Scientist: The target is puromycin N-acetyltransferase from Streptomyces alboniger.

Target sequence: MTEYKPTVRLATRDDVPRAVRTLAAAFADYPATRHTVDPDRHIERVTELQELFLTRVGLDIGKVWVADDGAAVAVWTTPESVEAGAVFAEIGPRMAELSGSRLAAQQQMEGLLAPHRPKEPAWFLATVGVSPDHQGKGLGSAVVLPGVEAAERAGVPAFLETSAPRNLPFYERLGFTVTADVEVPEGPRTWCMTRKPGA

Starting binder: MFYLFMIHYYLMKYLDTIDDEEVKELKEKLKKYFEKYQEAMKKGKPKKAAKEFKEAAKYARKRLKEKGYKLGAAQLKGIIKILELVLKQ

The predicted pose of the binder on its target:
Amino acid sequence: MTEYKPTVRLATRDDVPRAVRTLAAAFADYPATRHTVDPDRHIERVTELQELFLTRVGLDIGKVWVADDGAAVAVWTTPESVEAGAVFAEIGPRMAELSGSRLAAQQQMEGLLAPHRPKEPAWFLATVGVSPDHQGKGLGSAVVLPGVEAAERAGVPAFLETSAPRNLPFYERLGFTVTADVEVPEGPRTWCMTRKPGA
Amino acid sequence: MFYLFMIHYYLMKYLDTIDDEEVKELKEKLKKYFEKYQEAMKKGKPKKAAKEFKEAAKYARKRLKEKGYKLGAAQLKGIIKILELVLKQ
């Protein structure tokens, strides 16, 4: 019997409508998103946040992969773009506005996580999602792998944060190790994970 | 979510490329204010540290802009705007 194998490719602008829907659906009830994004018009805010990450960070200055034409999506930042700081500075205030009444909570969580983030050049997994209708098919691993391989070729770490404990063995099989285990007051426990080159 | 961290991360990287004594001093000052702000945010008591970081960022932005370092000035503008939103909470 032939084993199912996802089709993974770099995203294009044509992928944006489906990729945004995948990311928004994946994060609709995600504990970290519930903790940091205003409950008023929550899905609309989450959709815009994910669209900003996908388009302005991913497509404009980073790298975006899709699996099975957008059933899974991974958005990475890389150390290479000089303009990346300007893009984050341009969109960051809007992202903070989208947090709304939860901005203080978002900033507290950021303060708790920031000490554990790489200061050296690294690939950061900015956002990743699998469509709820396509769970259990290895799409998450498949869509993350090309960024892991790119960081390896560049000789730099890959870094992520996850508030979903079910994902830890998954990232560990890709060579990530837990580098911090962070308690967030009234929020989700969050793991910082790093993959060093050569892992 | 990496809002302020990513701006700061790229700003520090950019400032590291500039061989200018005043820029080196601005970088170290900004780093210290960022760290103080992050500690204050961990404790849920941001306002004093946010105000101090905003003032340091404004001064540094003015200096970088006058020296022609437009990318650094733009990054500091984004930091300032986020801190203004924090201060309105």

Colleague: Every structure here is predicted, and every binding outcome is inferred from those models, never measured.

Scientist: With the starting binder as the template, what about F2A and L85I? F2 touches target R117, F124 and E161; L85 meets target P93 and E97.

Colleague: The prediction is level. A2 bonds through its backbone to target E110, while I85 meets target P93, A96 and L103. The ring at position 2 seems dispensable.

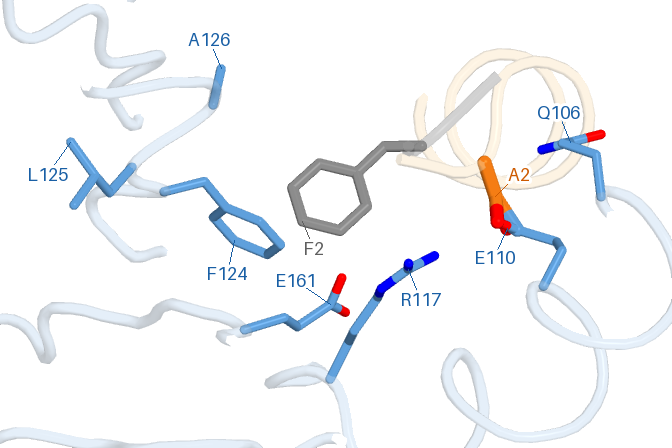
F2A near target E110, R117 and F124, with the old side chain gray, the new orange and target residues blue. Dashes in these pictures mark polar contacts in a single prediction; the discussion ignores those that don't recur across predictions.

Scientist: And F2K, F5W, Q38S and I82Y? On the target, F2 and F5 share R117 and F124, Q38 grazes G111, and I82 covers G92 and P93.

Colleague: No real change is expected. K2 keeps target R117, W5 adds target A114, and Y82 hydrogen-bonds to target Q106 and Q107. Binder Y3 loses contacts, perhaps offsetting these gains.

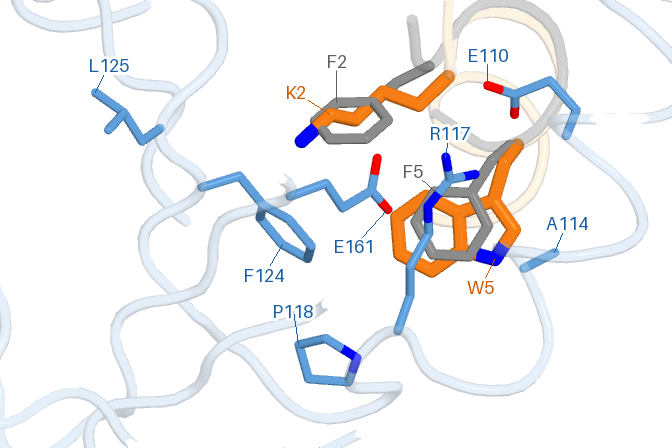
F2K and F5W near target E110, R117 and F124.

Scientist: Y10I, in helix 1? The tyrosine hydrogen-bonds to target T78's backbone and rests against target A84, G85 and F88.

Colleague: This mutant comes out behind in the prediction. Isoleucine keeps the packing but loses the bond; a smaller, beta-branched side chain may suit this helical site poorly.

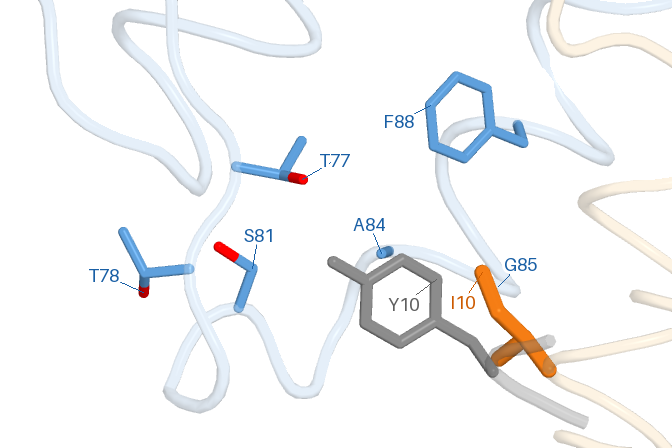
Y10I near target T78, A84, G85 and F88.

Scientist: What about L4K? The leucine's backbone bonds to target E110.

Colleague: The calculation disfavors it. K4 lies against target M109, E110, L113 and R117, but the binder shifts, and its F2 and Y3 lose contacts. Accommodating lysine may unseat its neighbors.

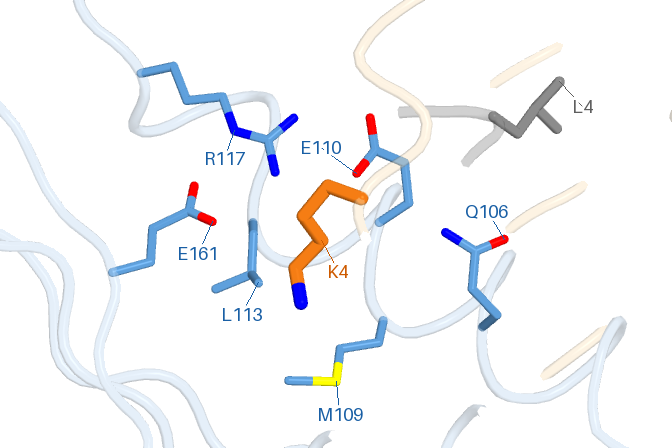
L4K near target E110 and R117, with the old binder overlaid on the new pose.

Scientist: Y10V with K13Q? Y10 spans target T78, A84, G85 and F88, while K13 skims target P79 and E80.

Colleague: The pair is expected to hurt. V10 retains only target G85, and Q13 brushes target K119. Valine probably underfills the site, though its effect isn't isolated.

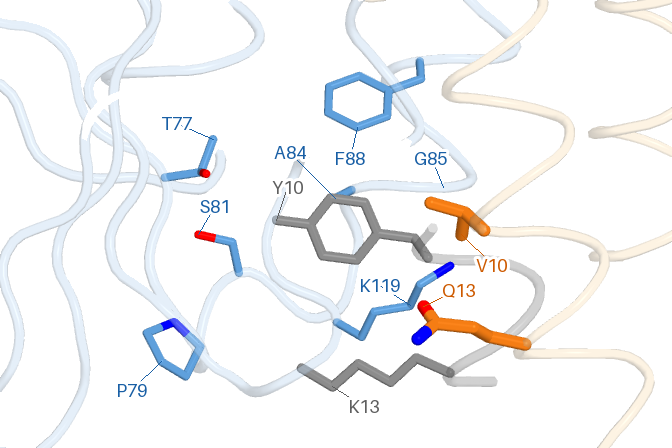
Y10V and K13Q near target P79, G85 and K119.

Scientist: Y3I with Y10L? Y3 touches target M95, A96 and Q106 and bonds to target S99; Y10 bonds to target T78.

Colleague: This comes out ahead in the prediction and becomes the template. I3 adds target G92 and a backbone bond to target E110. L10 keeps tyrosine's packing without its bond. Nonpolar side chains plausibly suit both patches.

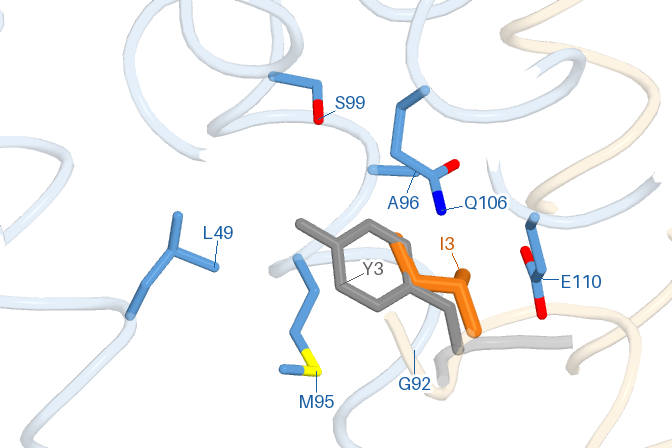
Y3I near target G92, M95 and E110.

Scientist: Suppose L10Y restores the tyrosine, where leucine meets target A84, G85 and F88?

Colleague: The calculation slightly favors it, so it is carried forward. Y10 touches the same residues, perhaps filling the space better. Only Y3I now differs from the start, so that replacement is expected to help here.

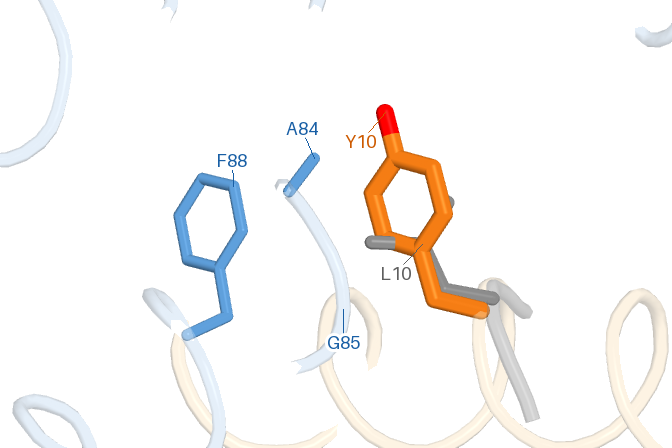
L10Y beside target A84, G85 and F88.

Scientist: What of F2S, I3Y, K81E and L85I? On the target, F2's partners include L113 and R117, I3 meets M95, K81 meets P93, and L85 meets A96 and E97.

Colleague: Together they fall behind in the prediction. S2 bonds to target E110, Y3 bonds to target Q106, and I85 reaches target L103. Lost packing at binder positions 2 and 10 may contribute, but no replacement is isolated.

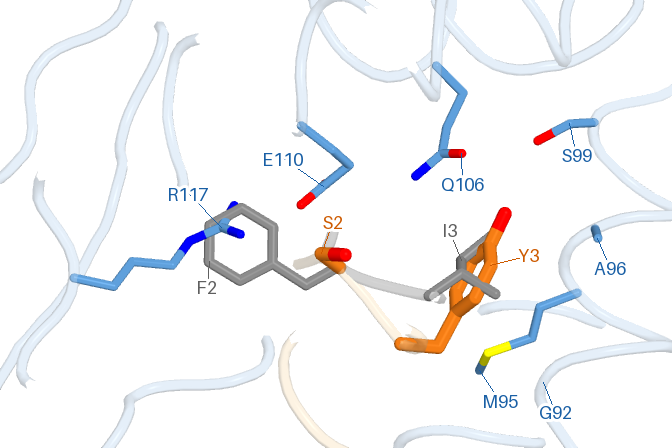
I3Y and F2S near target M95, Q106 and E110.

Scientist: And I3Y and K81E with K13M and K42A? I3 and K81 touch target M95 and P93 respectively, K13 has no steady partner, and K42 meets target Q108, G111 and L112.

Colleague: This mutant is favored by the calculation and becomes the template. Y3 bonds to target Q106, M13 reaches target P79, and A42 and E81 keep the old contacts. Methionine against proline is a plausible hydrophobic gain, though credit belongs to the set.

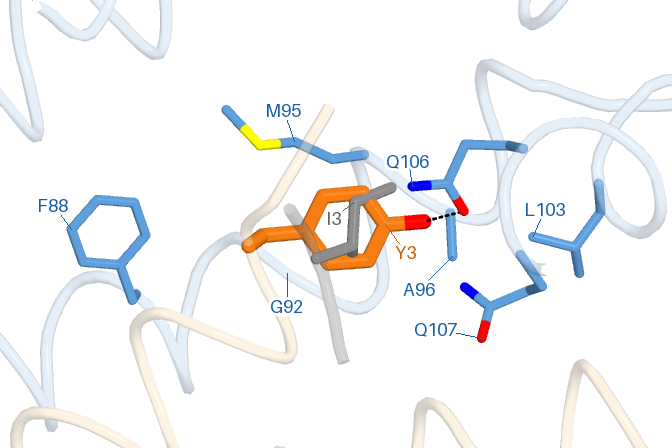
I3Y near target M95, A96 and Q106.

Scientist: M1G, Y9K, Q38V and Q75M? On the target, M1 bonds to Q106, Y9 touches F124 and bonds to the E120 and A122 backbones, Q38 meets A114, and Q75 meets G85.

Colleague: The prediction hardly moves. K9 bonds to the backbones of target P118 and E120, possibly substituting for tyrosine along that loop, and V38 adds target G111 and P115.

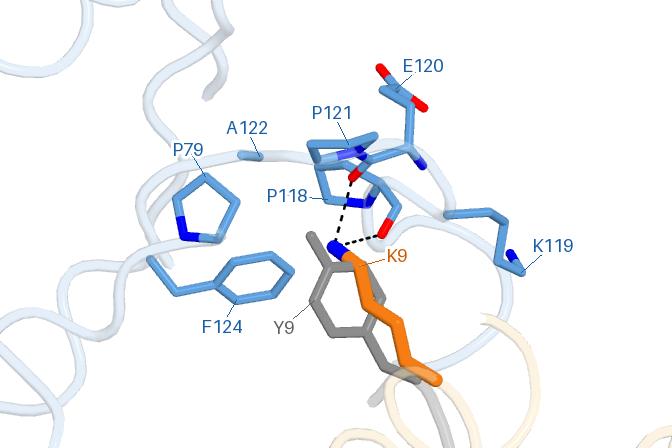
Y9K near target P118, E120 and A122.

Scientist: What if M1G and Q38V, at target Q106 and A114, accompany F5W and M6F? F5 touches target R117, K119 and F124; M6 touches target T77, F88 and F124.

Colleague: The calculation has no preference. W5 trades target K119 for A114, and F6 keeps methionine's partners, suggesting room for different bulky hydrophobic groups.

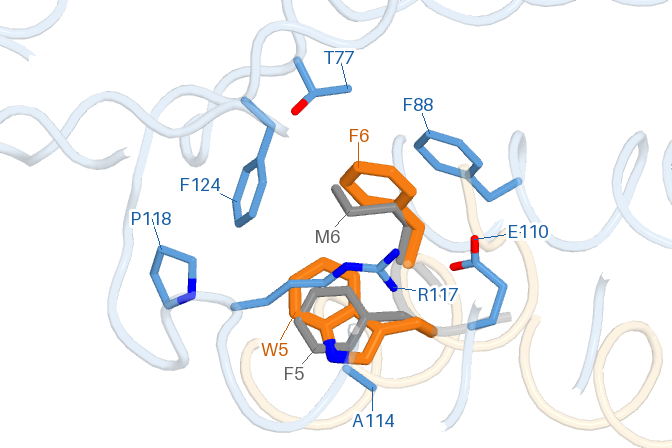
F5W and M6F near target F88, R117 and F124.

Scientist: M41S in helix 2 and Q75M in helix 4? M41 lies against target Q107 and G111, and Q75 against target G85.

Colleague: They are expected to help slightly, and both enter the template. S41 makes only glancing contact, M75 keeps target G85, and binder M13 and Y14 gain target V82. Subtle resettling may explain it, with neither replacement isolated.

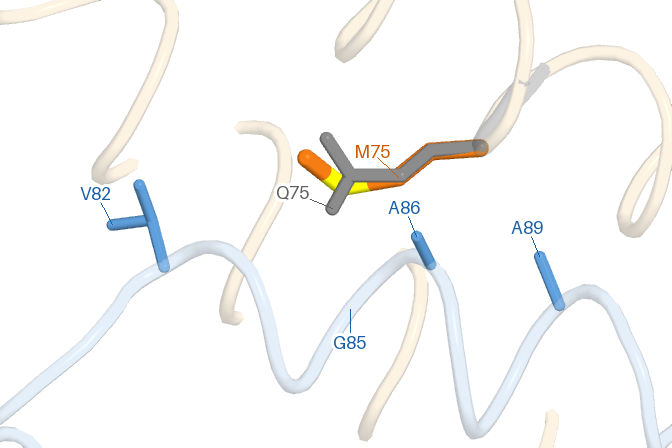
Q75M near target V82, G85 and A89.

Scientist: F2N alone? The ring now touches target R117 and A126.

Colleague: It ties with the template in the prediction. N2 scarcely reaches the target, again suggesting that this loop side chain contributes little.

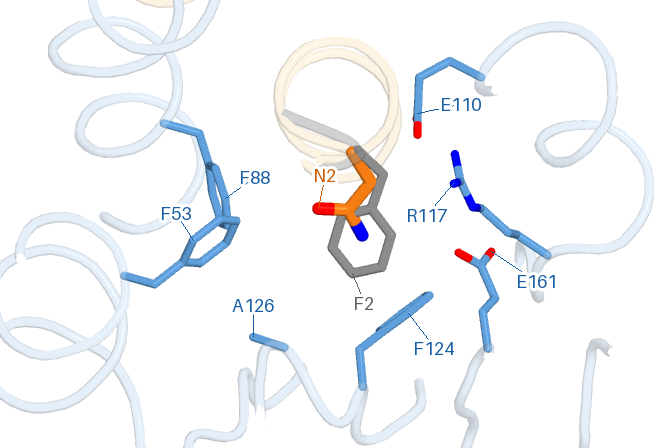
F2N near target E110, R117 and A126.

Scientist: F2A with F5W, where both phenylalanines contact target R117?

Colleague: Neither gain nor loss is expected. A2 touches target E110, and W5 adds target A114 and a backbone bond to E110, perhaps balancing losses elsewhere.

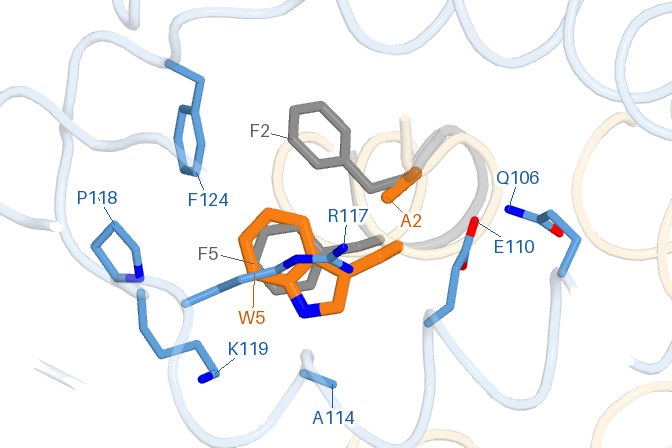
F5W and F2A near target E110, A114 and R117.

Scientist: M1G and Q38V by themselves? M1 meets target F53 and Q106; Q38 bonds to target G111's backbone.

Colleague: The computed result is about even. G1 makes little contact, and V38 exchanges the bond for packing against target P115. Neither original side chain appears essential.

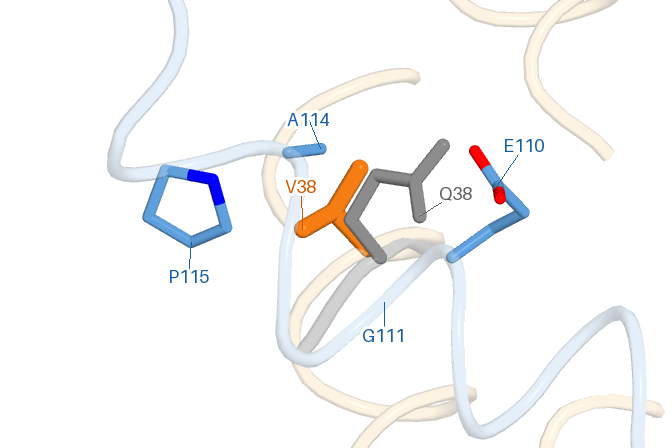
Q38V near target G111, A114 and P115.

Scientist: G44Q? This loop glycine just grazes target Q108.

Colleague: The prediction is essentially unchanged. Q44 hydrogen-bonds to target Q108, but a peripheral bond may merely replace bonds to water.

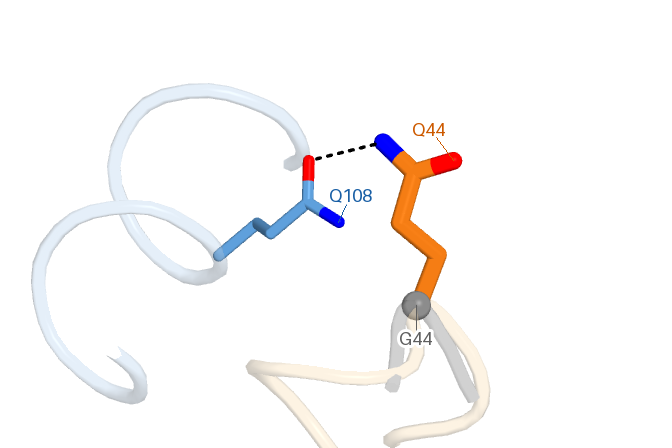
G44Q beside target Q108.

Scientist: Y10W, S41Y, G78L and V86T? On the target, Y10 contacts T78 and F88, S41 skims Q107, G78 skims A89 and P93, and V86 touches Q107.

Colleague: This mutant comes out far behind in the prediction. W10 moves toward target P79 and V82, Y41 bonds to target Q107, L78 meets target A89, and T86 loses steady contact. Added bulk may disturb the fit, since binder Y3 loses target M95 and A96.

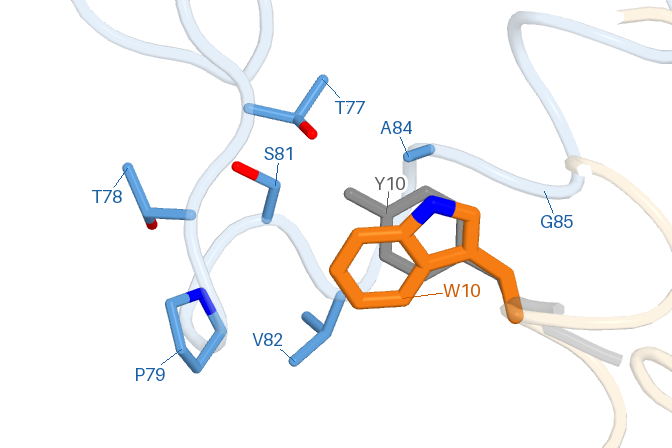
Y10W near target P79, S81 and V82.

Scientist: And Y10W alone, replacing the tyrosine bonded to target T78?

Colleague: The calculation rates it level with the template. W10 covers target P79, S81, V82, A84 and G85, so a broad ring apparently compensates for the bond. The preceding drop likely involves the other replacements.

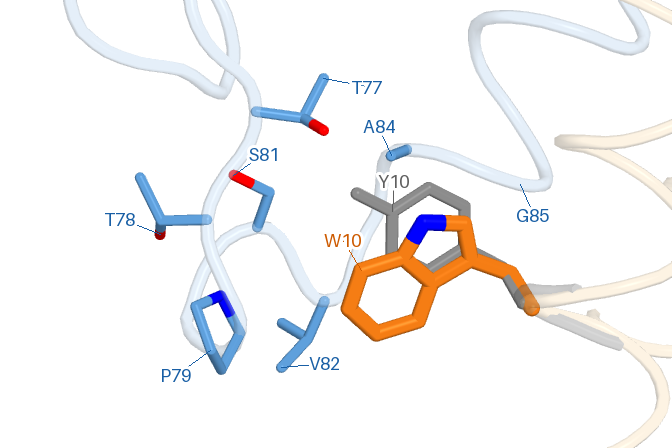
Y10W near target T78, V82 and G85.

Scientist: Y3V with G44Q? Y3 touches target M95 and bonds to target Q106 and Q107; G44 brushes target Q108.

Colleague: No clear difference is predicted. V3 nestles against target F88, G92 and M95, and Q44 bonds to target Q108. Nonpolar packing may suffice at position 3.

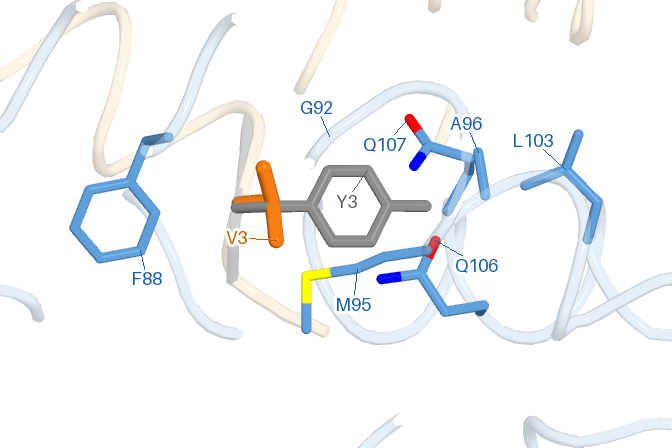
Y3V near target F88, G92 and M95.

Scientist: Which design is best overall?

Colleague: The template carrying K13M, M41S, K42A, Q75M and K81E, which comes out far ahead of the start in the prediction, with a confidently modelled interface.

Its sequence: MFYLFMIHYYLMMYLDTIDDEEVKELKEKLKKYFEKYQEASAKGKPKKAAKEFKEAAKYARKRLKEKGYKLGAAMLKGIIEILELVLKQ

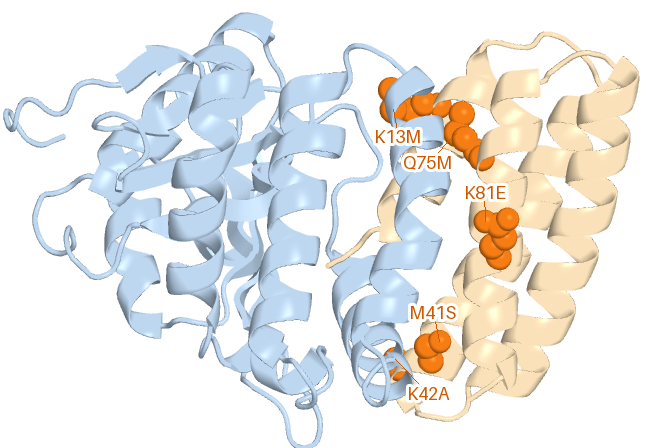
The final complex, with the target pale blue, the binder pale orange and side chains differing from the start as orange spheres.

Scientist: What does this target want from a binder?

Colleague: The predictions favor a largely hydrophobic helix 1. Position 3 wants nonpolar packing against target M95, and isoleucine beats tyrosine in the one direct comparison. Bulky hydrophobic residues at 5, 6 and 7 cover target F124 and F88, position 9 donates hydrogen bonds to the target backbone around E120, and position 10 does best with a large aromatic. Methionines at 13 and 75, small residues at 41 and 42, and glutamate at 81 are supported only in combinations, while positions 1, 2, 38 and 44 are fairly tolerant. The calculation disfavors lysine at 4, beta-branched residues at 10, and the combination that enlarges 10, 41 and 78 while placing threonine at 86.